# Mutating a minibinder against a bacterial cold shock domain

The target was a bacterial cold shock domain-containing protein.

Target sequence: MASTNGTVKRLVSDKGFGFVAAADGNEYFFHQSSCAVPFDQLREGDSVTFETGQGPKGPRAENVRKSGS

Starting binder: SMAKLLISYAQILISIAEEIGAPGSDKLKRRLKKIIKKAKKNPGDSKKLKKLFKELKKIAKEIKKANEGQDDKEKKRERDMAINFIIDQDVN

The two are predicted to dock like this:
């Protein structure tokens, strides 16, 4: 399972979901339950790392976390 | 927890229904608010929560249909991604 780098594109902060844009041009949906950090610490434009699901259910971001030092 | 996920998904669908504003949205929002209330009352009752998930998915499919009639391509796509995520959740 490979980690992917991306940027938080949109957050719907009071509803607990968002979208990340990866360098590959794809957009991935994530729910707050898929965040490795508290969701309220994320801001639009943040650099994040996540794992992708490429199965039949379409693109998802899992284990969403801020890009490390 | 199953109850917290159900509440979160219902709140997402309420937000989408409000954004779309199609006829019948008020009834859909009321049904979703009832689901939230029942989930809060029964947070450990997995049988009842699974039943509520099935009703939530029904409502999500109705909202998906309403979304298909919308003009804003970018917003429609993002709403469809969120709706499909919720529809695809089978309670484990």

All structures and binding outcomes here were computed, and none was measured.

## S8A/R77I/E78D

S8A/R77I/E78D seemed to diminish predicted affinity and was set aside. Binder S8 had hydrogen-bonded to target H31, while binder R77 had paired with target E27, and binder E78 with target K9 and R10. Alanine removed the hydroxyl, isoleucine removed a charge, and aspartate shortened the acid's reach. Any of these could have mattered, but the mutant could not be placed reliably on the target.

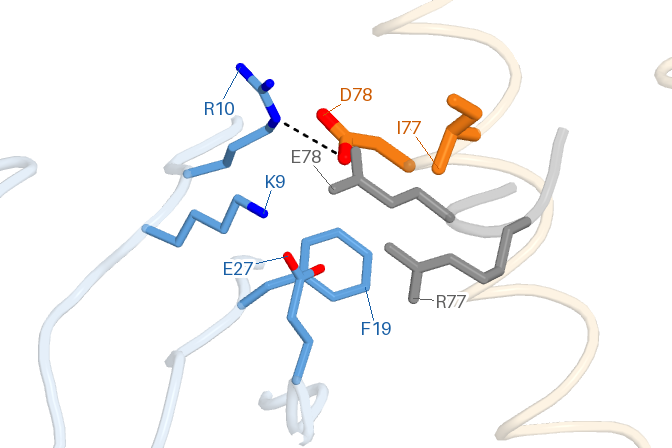
E78D and R77I near target K9, R10, F19 and E27, with old side chains gray, new ones orange and target residues blue. The close-ups each come from a single predicted structure, whose polar contacts are dashed; the discussion ignores those that don't recur across predictions.

## S8D/Q11W/A82P

For S8D/Q11W/A82P, modelled binding deteriorated, so the starting design stayed. Binder S8 had bonded to target H31, binder Q11 had grazed target K15, and binder A82 had rested against target F29. The new contacts were uncertain. Proline lacks the backbone NH that a helix relies on and may have distorted binder helix 4, although it was not tested alone.

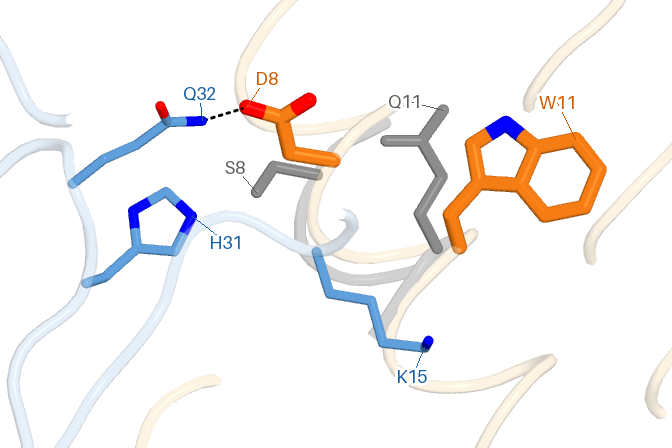
S8D and Q11W beside target K15, H31 and Q32.

## S8N/I12M/L56I

With S8N/I12M/L56I, the binder was expected to bind far more tightly, and this became the best design so far. In binder helix 1, N8 kept the hydrogen bond to target H31 and added one to the backbone of target K15, as suits an amide that can both donate and accept. Binder I12 had touched target F17, whereas the longer, flexible methionine also reached H31. Binder position 56 made no lasting contact either way.

Elsewhere, binder M81 traded target Y28 for P59, binder A82 met target F17, and binder N84 gained a backbone hydrogen bond with target R60.

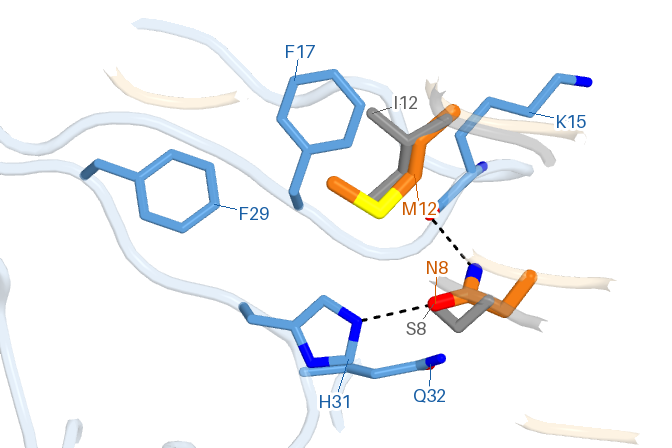
I12M and S8N with target K15, F17, F29 and H31.

## Q11E/I59V

In the Q11E/I59V mutant, the binder's predicted hold was about unchanged, and neither mutation was kept. Binder residue 11 only brushed target K15, whether as an amide or an acid, so the added charge produced no salt bridge. Binder residue 59, in helix 3, had no steady partner on the target.

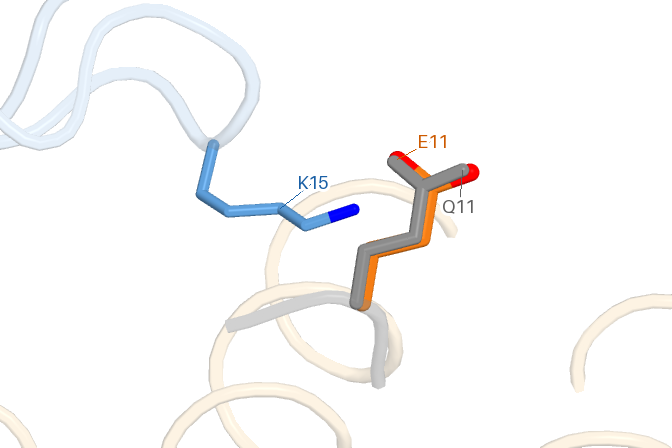
Q11E beside target K15.

## Q11N/M12I/G24S

The sequence containing Q11N/M12I/G24S was predicted to bind far more loosely and was dropped. Isoleucine at binder position 12 retained target F17 but lost H31, and binder M81 slipped off target E27. Binder residue 11 remained marginal and residue 24 stayed off the interface, which made the loss of methionine's reach the likeliest explanation, though an unproven one.

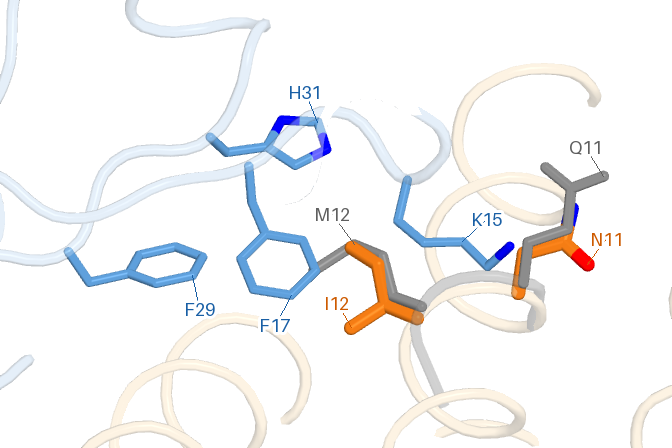
M12I and Q11N with target K15, F17, F29 and H31.

## N8S/Y9F/Q11D/M12I

N8S/Y9F/Q11D/M12I appeared to cut computed affinity sharply and was not retained. Binder S8 lacked the bond to the backbone of target K15, and binder I12 no longer reached target H31. Binder F9 leaned on that histidine more than tyrosine had, apparently without compensating, while binder D11 merely skimmed target K15.

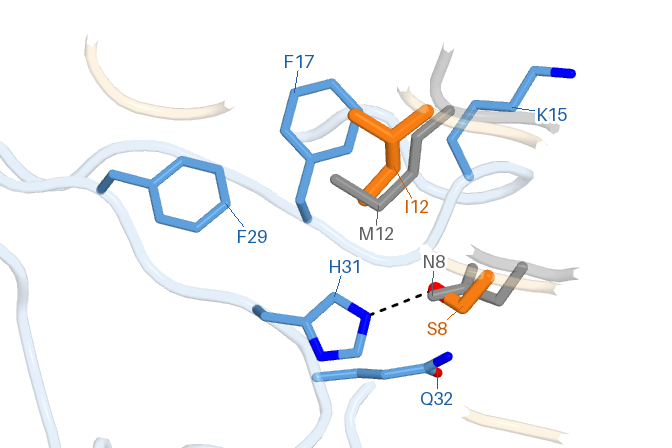
M12I and N8S near target K15, F17, F29 and H31.

## S15H/R77H/E78S/D88S

For S15H/R77H/E78S/D88S, predicted binding deteriorated greatly, and the mutant was discarded. Binder H15 added contact with target V12 alongside K15. However, binder H77 hardly reached target E27, binder S78 gave up the salt bridges to target K9 and R10, and binder S88 gave up the one to target R60. A new hydrogen bond from binder S78 to target E27 was probably a poor substitute for these charge pairs.

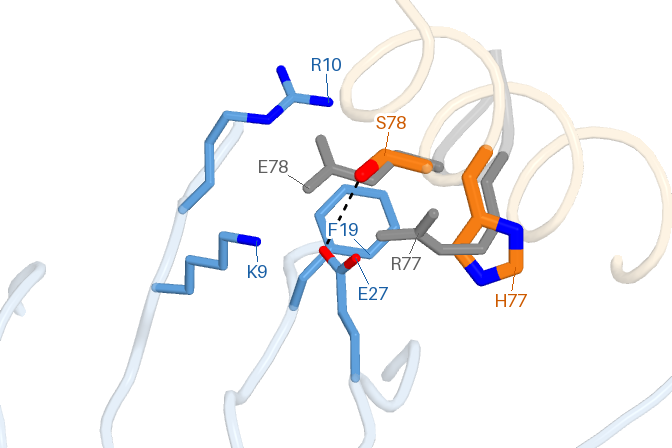
E78S and R77H with target K9, R10, F19 and E27.

## N8S/M12I

With N8S/M12I, the binder was expected to bind much less tightly, so N8 and M12 stayed. Binder position 8 again lost its bond to the backbone of target K15, and position 12 its packing against target H31. Because L56I was still present, this reversal tied the earlier gain to the N8 and M12 pair, without apportioning it between them.

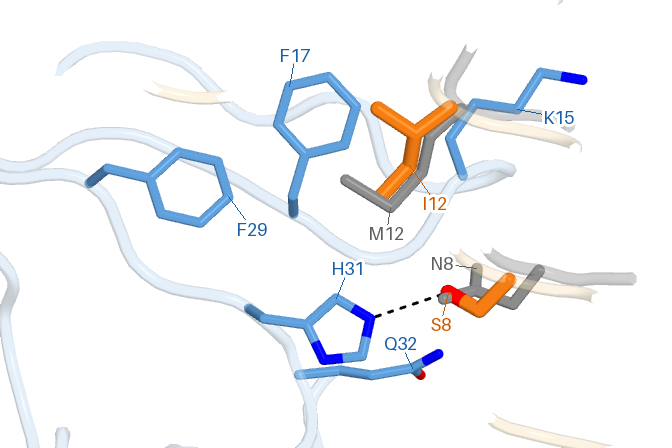
M12I and N8S beside target K15, F17, H31 and Q32.

## S15Q/M81I

In the S15Q/M81I mutant, the modelled hold on the target was far weaker, and both mutations were rejected. Binder S15 had touched target K15, while binder M81 had spread across target F19, E27, F29 and P59. A shorter, branched isoleucine may fit that broad surface poorly, but no dependable structure emerged to show this or to exclude a role for S15Q.

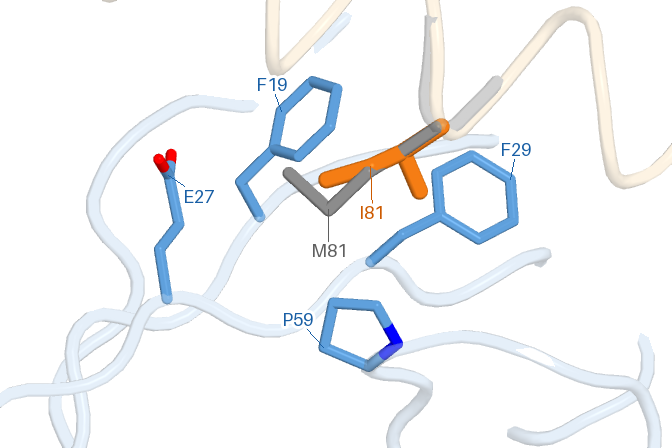
M81I laid onto the earlier design's pose, with target F19, E27, F29 and P59.

## L5F/K29I/F85W/I87L

The sequence containing L5F/K29I/F85W/I87L bound more tightly in the prediction and became the best design so far. Binder W85 met the same target residues as phenylalanine had: F29, H31 and R60. Its larger ring may have covered these flat side chains better, although F85W was not isolated. Binder F5, I29 and L87 made no persistent target contact. Binder M81 regained target Y28 while losing E27 and P59, and binder N84 lost its bond to target R60.

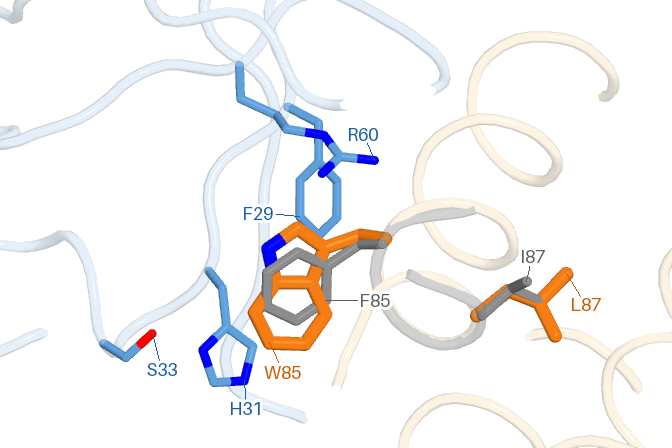
F85W and I87L with target F29, H31, S33 and R60.

## E74R/E78Y/A82L

E74R/E78Y/A82L seemed to reduce predicted affinity severely and was abandoned. Binder E74 and E78 had both paired with target K9, the latter also with R10, and binder A82 had sat against target F17 and F29. The mutant had no convincing bound arrangement. Reversing one charge, removing another and crowding a close contact were all plausible causes.

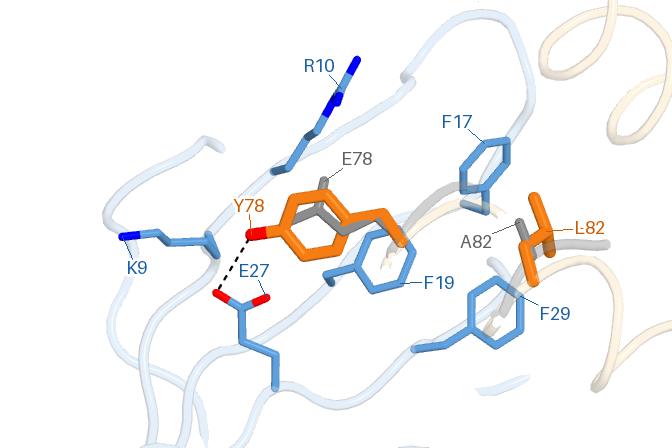
E78Y and A82L among target K9, R10, F17, F19 and F29.

## Q11I/S15N/E78K

For Q11I/S15N/E78K, computed binding worsened greatly, leaving the best design so far in place. Binder Q11 and S15 had both lain against target K15. E78K put a positive charge where the binder had engaged target K9 and R10, so repulsion was a reasonable inference, although the new contacts could not be established.

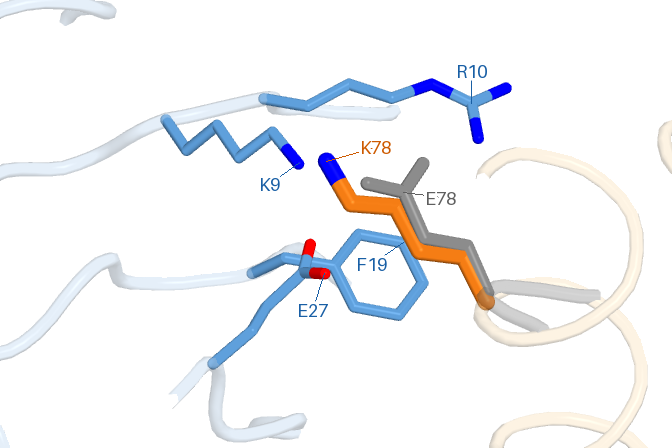
E78K laid onto the earlier design's pose, with target K9, R10, F19 and E27.

## E19Q/E74L/A82L/D88Y

With E19Q/E74L/A82L/D88Y, binding was expected to be far looser, and nothing was carried forward. Binder E19, E74 and D88 had formed salt bridges with target R10, K9 and R60, respectively, and all became neutral. Leucine also added bulk where binder A82 had met target F17 and F29. Without a trustworthy complex, lost charge could not be distinguished from crowding.

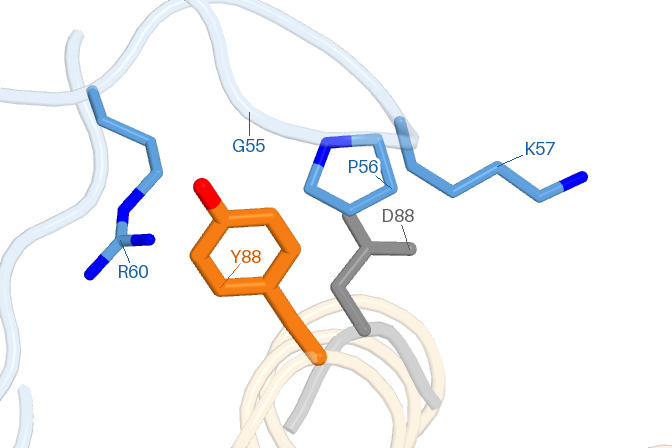
D88Y near target G55, P56, K57 and R60.

## N84E/D88Y

In the N84E/D88Y mutant, the predicted hold was much weaker, and the pair was set aside. Binder N84 had touched target loop residue K57, while binder D88 had rested on target P56 and paired with R60. Tyrosine could not supply that charge, and a new acid one helical turn away apparently did not replace it. The bound geometry remained unresolved.

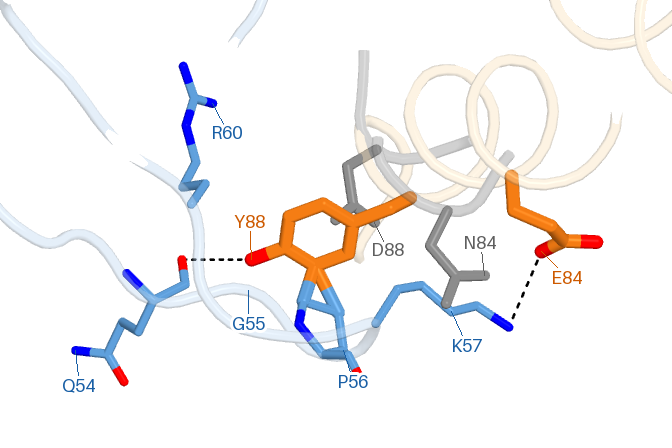
D88Y and N84E with target Q54, P56, K57 and R60.

## Q11K/R77K/E78A

The sequence containing Q11K/R77K/E78A was computed to bind far more loosely and was dropped. Alanine removed the binder acid that had engaged target K9 and R10 and lain against F19. Q11K introduced a like charge near target K15, whereas R77K preserved the charge facing target E27. E78A was a natural suspect, but the modelled placement was too uncertain to confirm it.

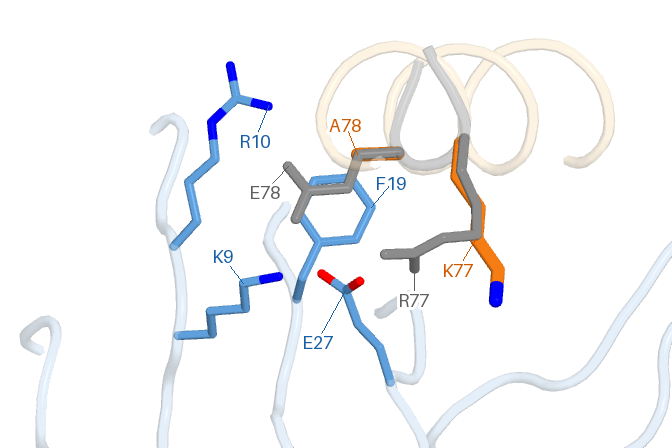
E78A and R77K laid onto the earlier design's pose, with target K9, R10, F19 and E27.

## N8D/E74K/D88T

N8D/E74K/D88T appeared to lower modelled affinity steeply and was rejected. No reliable complex was obtained, but each mutation threatened an existing contact. Binder D8 lacked the donor group of the amide that had bonded to target K15 and H31, binder K74 could repel target K9, and binder T88 had no charge to offer target R60.

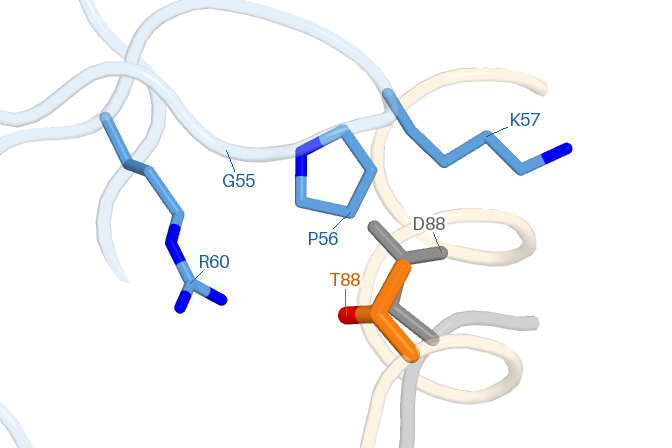
D88T beside target G55, P56, K57 and R60.

## G24E/K61E

With G24E/K61E, the binder was expected to bind more tightly, and this became the best design so far. The two positions, in binder helices 2 and 3, had no stable target contact before or after, so direct contacts did not explain the gain. Elsewhere, binder N84 gained a hydrogen bond to the backbone of target K57, binder L87 settled against that lysine, and binder M81 exchanged target Y28 for E27.

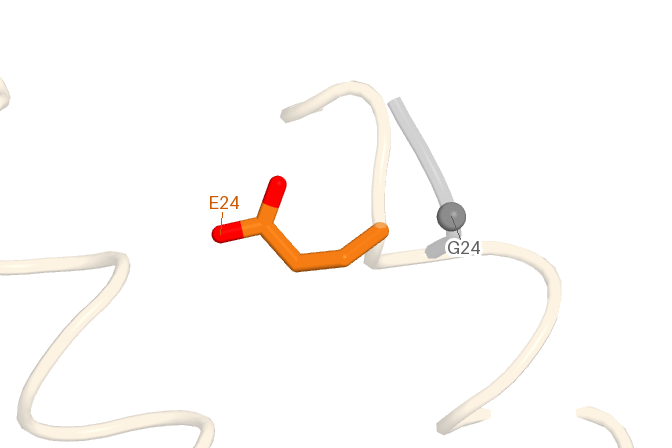
G24E, with no target residue near enough to be drawn.

## Q11E/S15F

In the Q11E/S15F mutant, the predicted hold was stronger, and both mutations joined the best design so far. Binder S15 had touched only target K15, whereas phenylalanine also covered V12 and F17, extending the nonpolar interface. Binder E11 eased away from target K15, and binder K75 came to rest against target R10. Since Q11E had made little difference alongside I59V, S15F was the likelier contributor, though it was never tested alone.

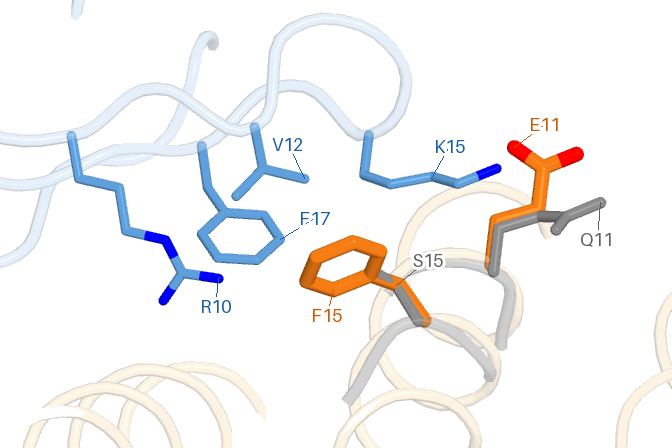
S15F and Q11E with target R10, V12, K15 and F17.

## E19D/M81I/L87M

The sequence containing E19D/M81I/L87M was predicted to bind much more loosely and was not kept. Binder D19 lost the salt bridge to target R10, presumably because it was too short. Binder I81 kept target F19 and F29 but swapped Y28 for P59, and binder M87 lost target K57. Packing from binder K75, A82 and D88 also thinned, so no single mutation could be blamed.

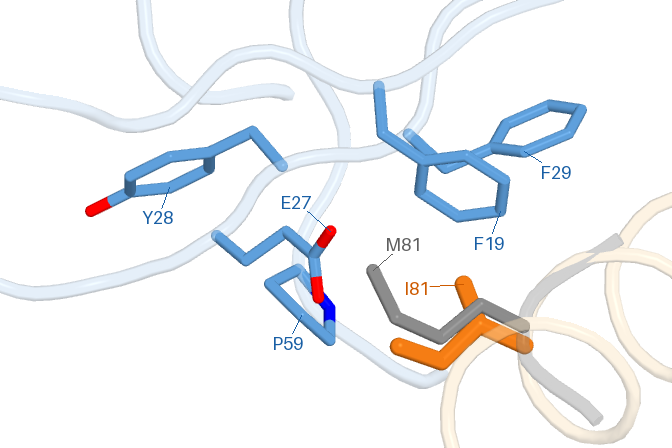
M81I among target F19, E27, Y28, F29 and P59.

## The final design

The best design overall carried L5F/S8N/Q11E/I12M/S15F/G24E/K29I/L56I/K61E/F85W/I87L. It was predicted to bind far more tightly than the starting design, and its interface was modelled with confidence.

Final binder: SMAKFLINYAEMLIFIAEEIGAPESDKLIRRLKKIIKKAKKNPGDSKKLKKLFKEIKKIAEEIKKANEGQDDKEKKRERDMAINWILDQDVN

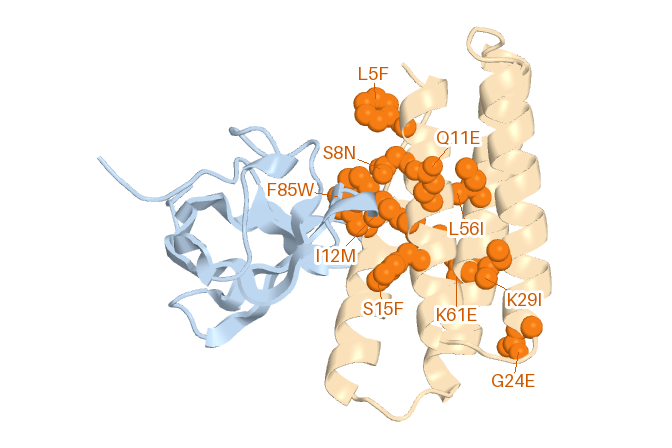
The whole final complex, with the target pale blue, the binder pale orange and side chains that differ from the start as orange spheres.

## What this target wants from a binder

The predictions favored nonpolar cover for the target's aromatic strand surface. From binder helix 1, a flexible M12 spanned target F17, F29 and H31, and an aromatic F15 covered target V12, K15 and F17. Beside them, the amide of binder N8 linked target H31 to the backbone of K15. From binder helix 4, an unbranched M81 lay on target F19, Y28 and F29, a small A82 fitted against target F17 and F29, and a broad W85 met target F29, H31 and R60.

Around this patch, the predictions favored complementary charges: glutamates at binder positions 19, 74 and 78 for target K9 and R10, arginine at binder position 77 for target E27, and aspartate at binder position 88 for target R60.

They disfavored mutants that neutralized or reversed those acids, shortened binder E19 or E78, placed isoleucine at position 12 or 81, or put leucine or proline at position 82. Because the mutations came in groups, the overall pattern of a well-covered aromatic patch ringed by salt bridges was better supported than any single substitution.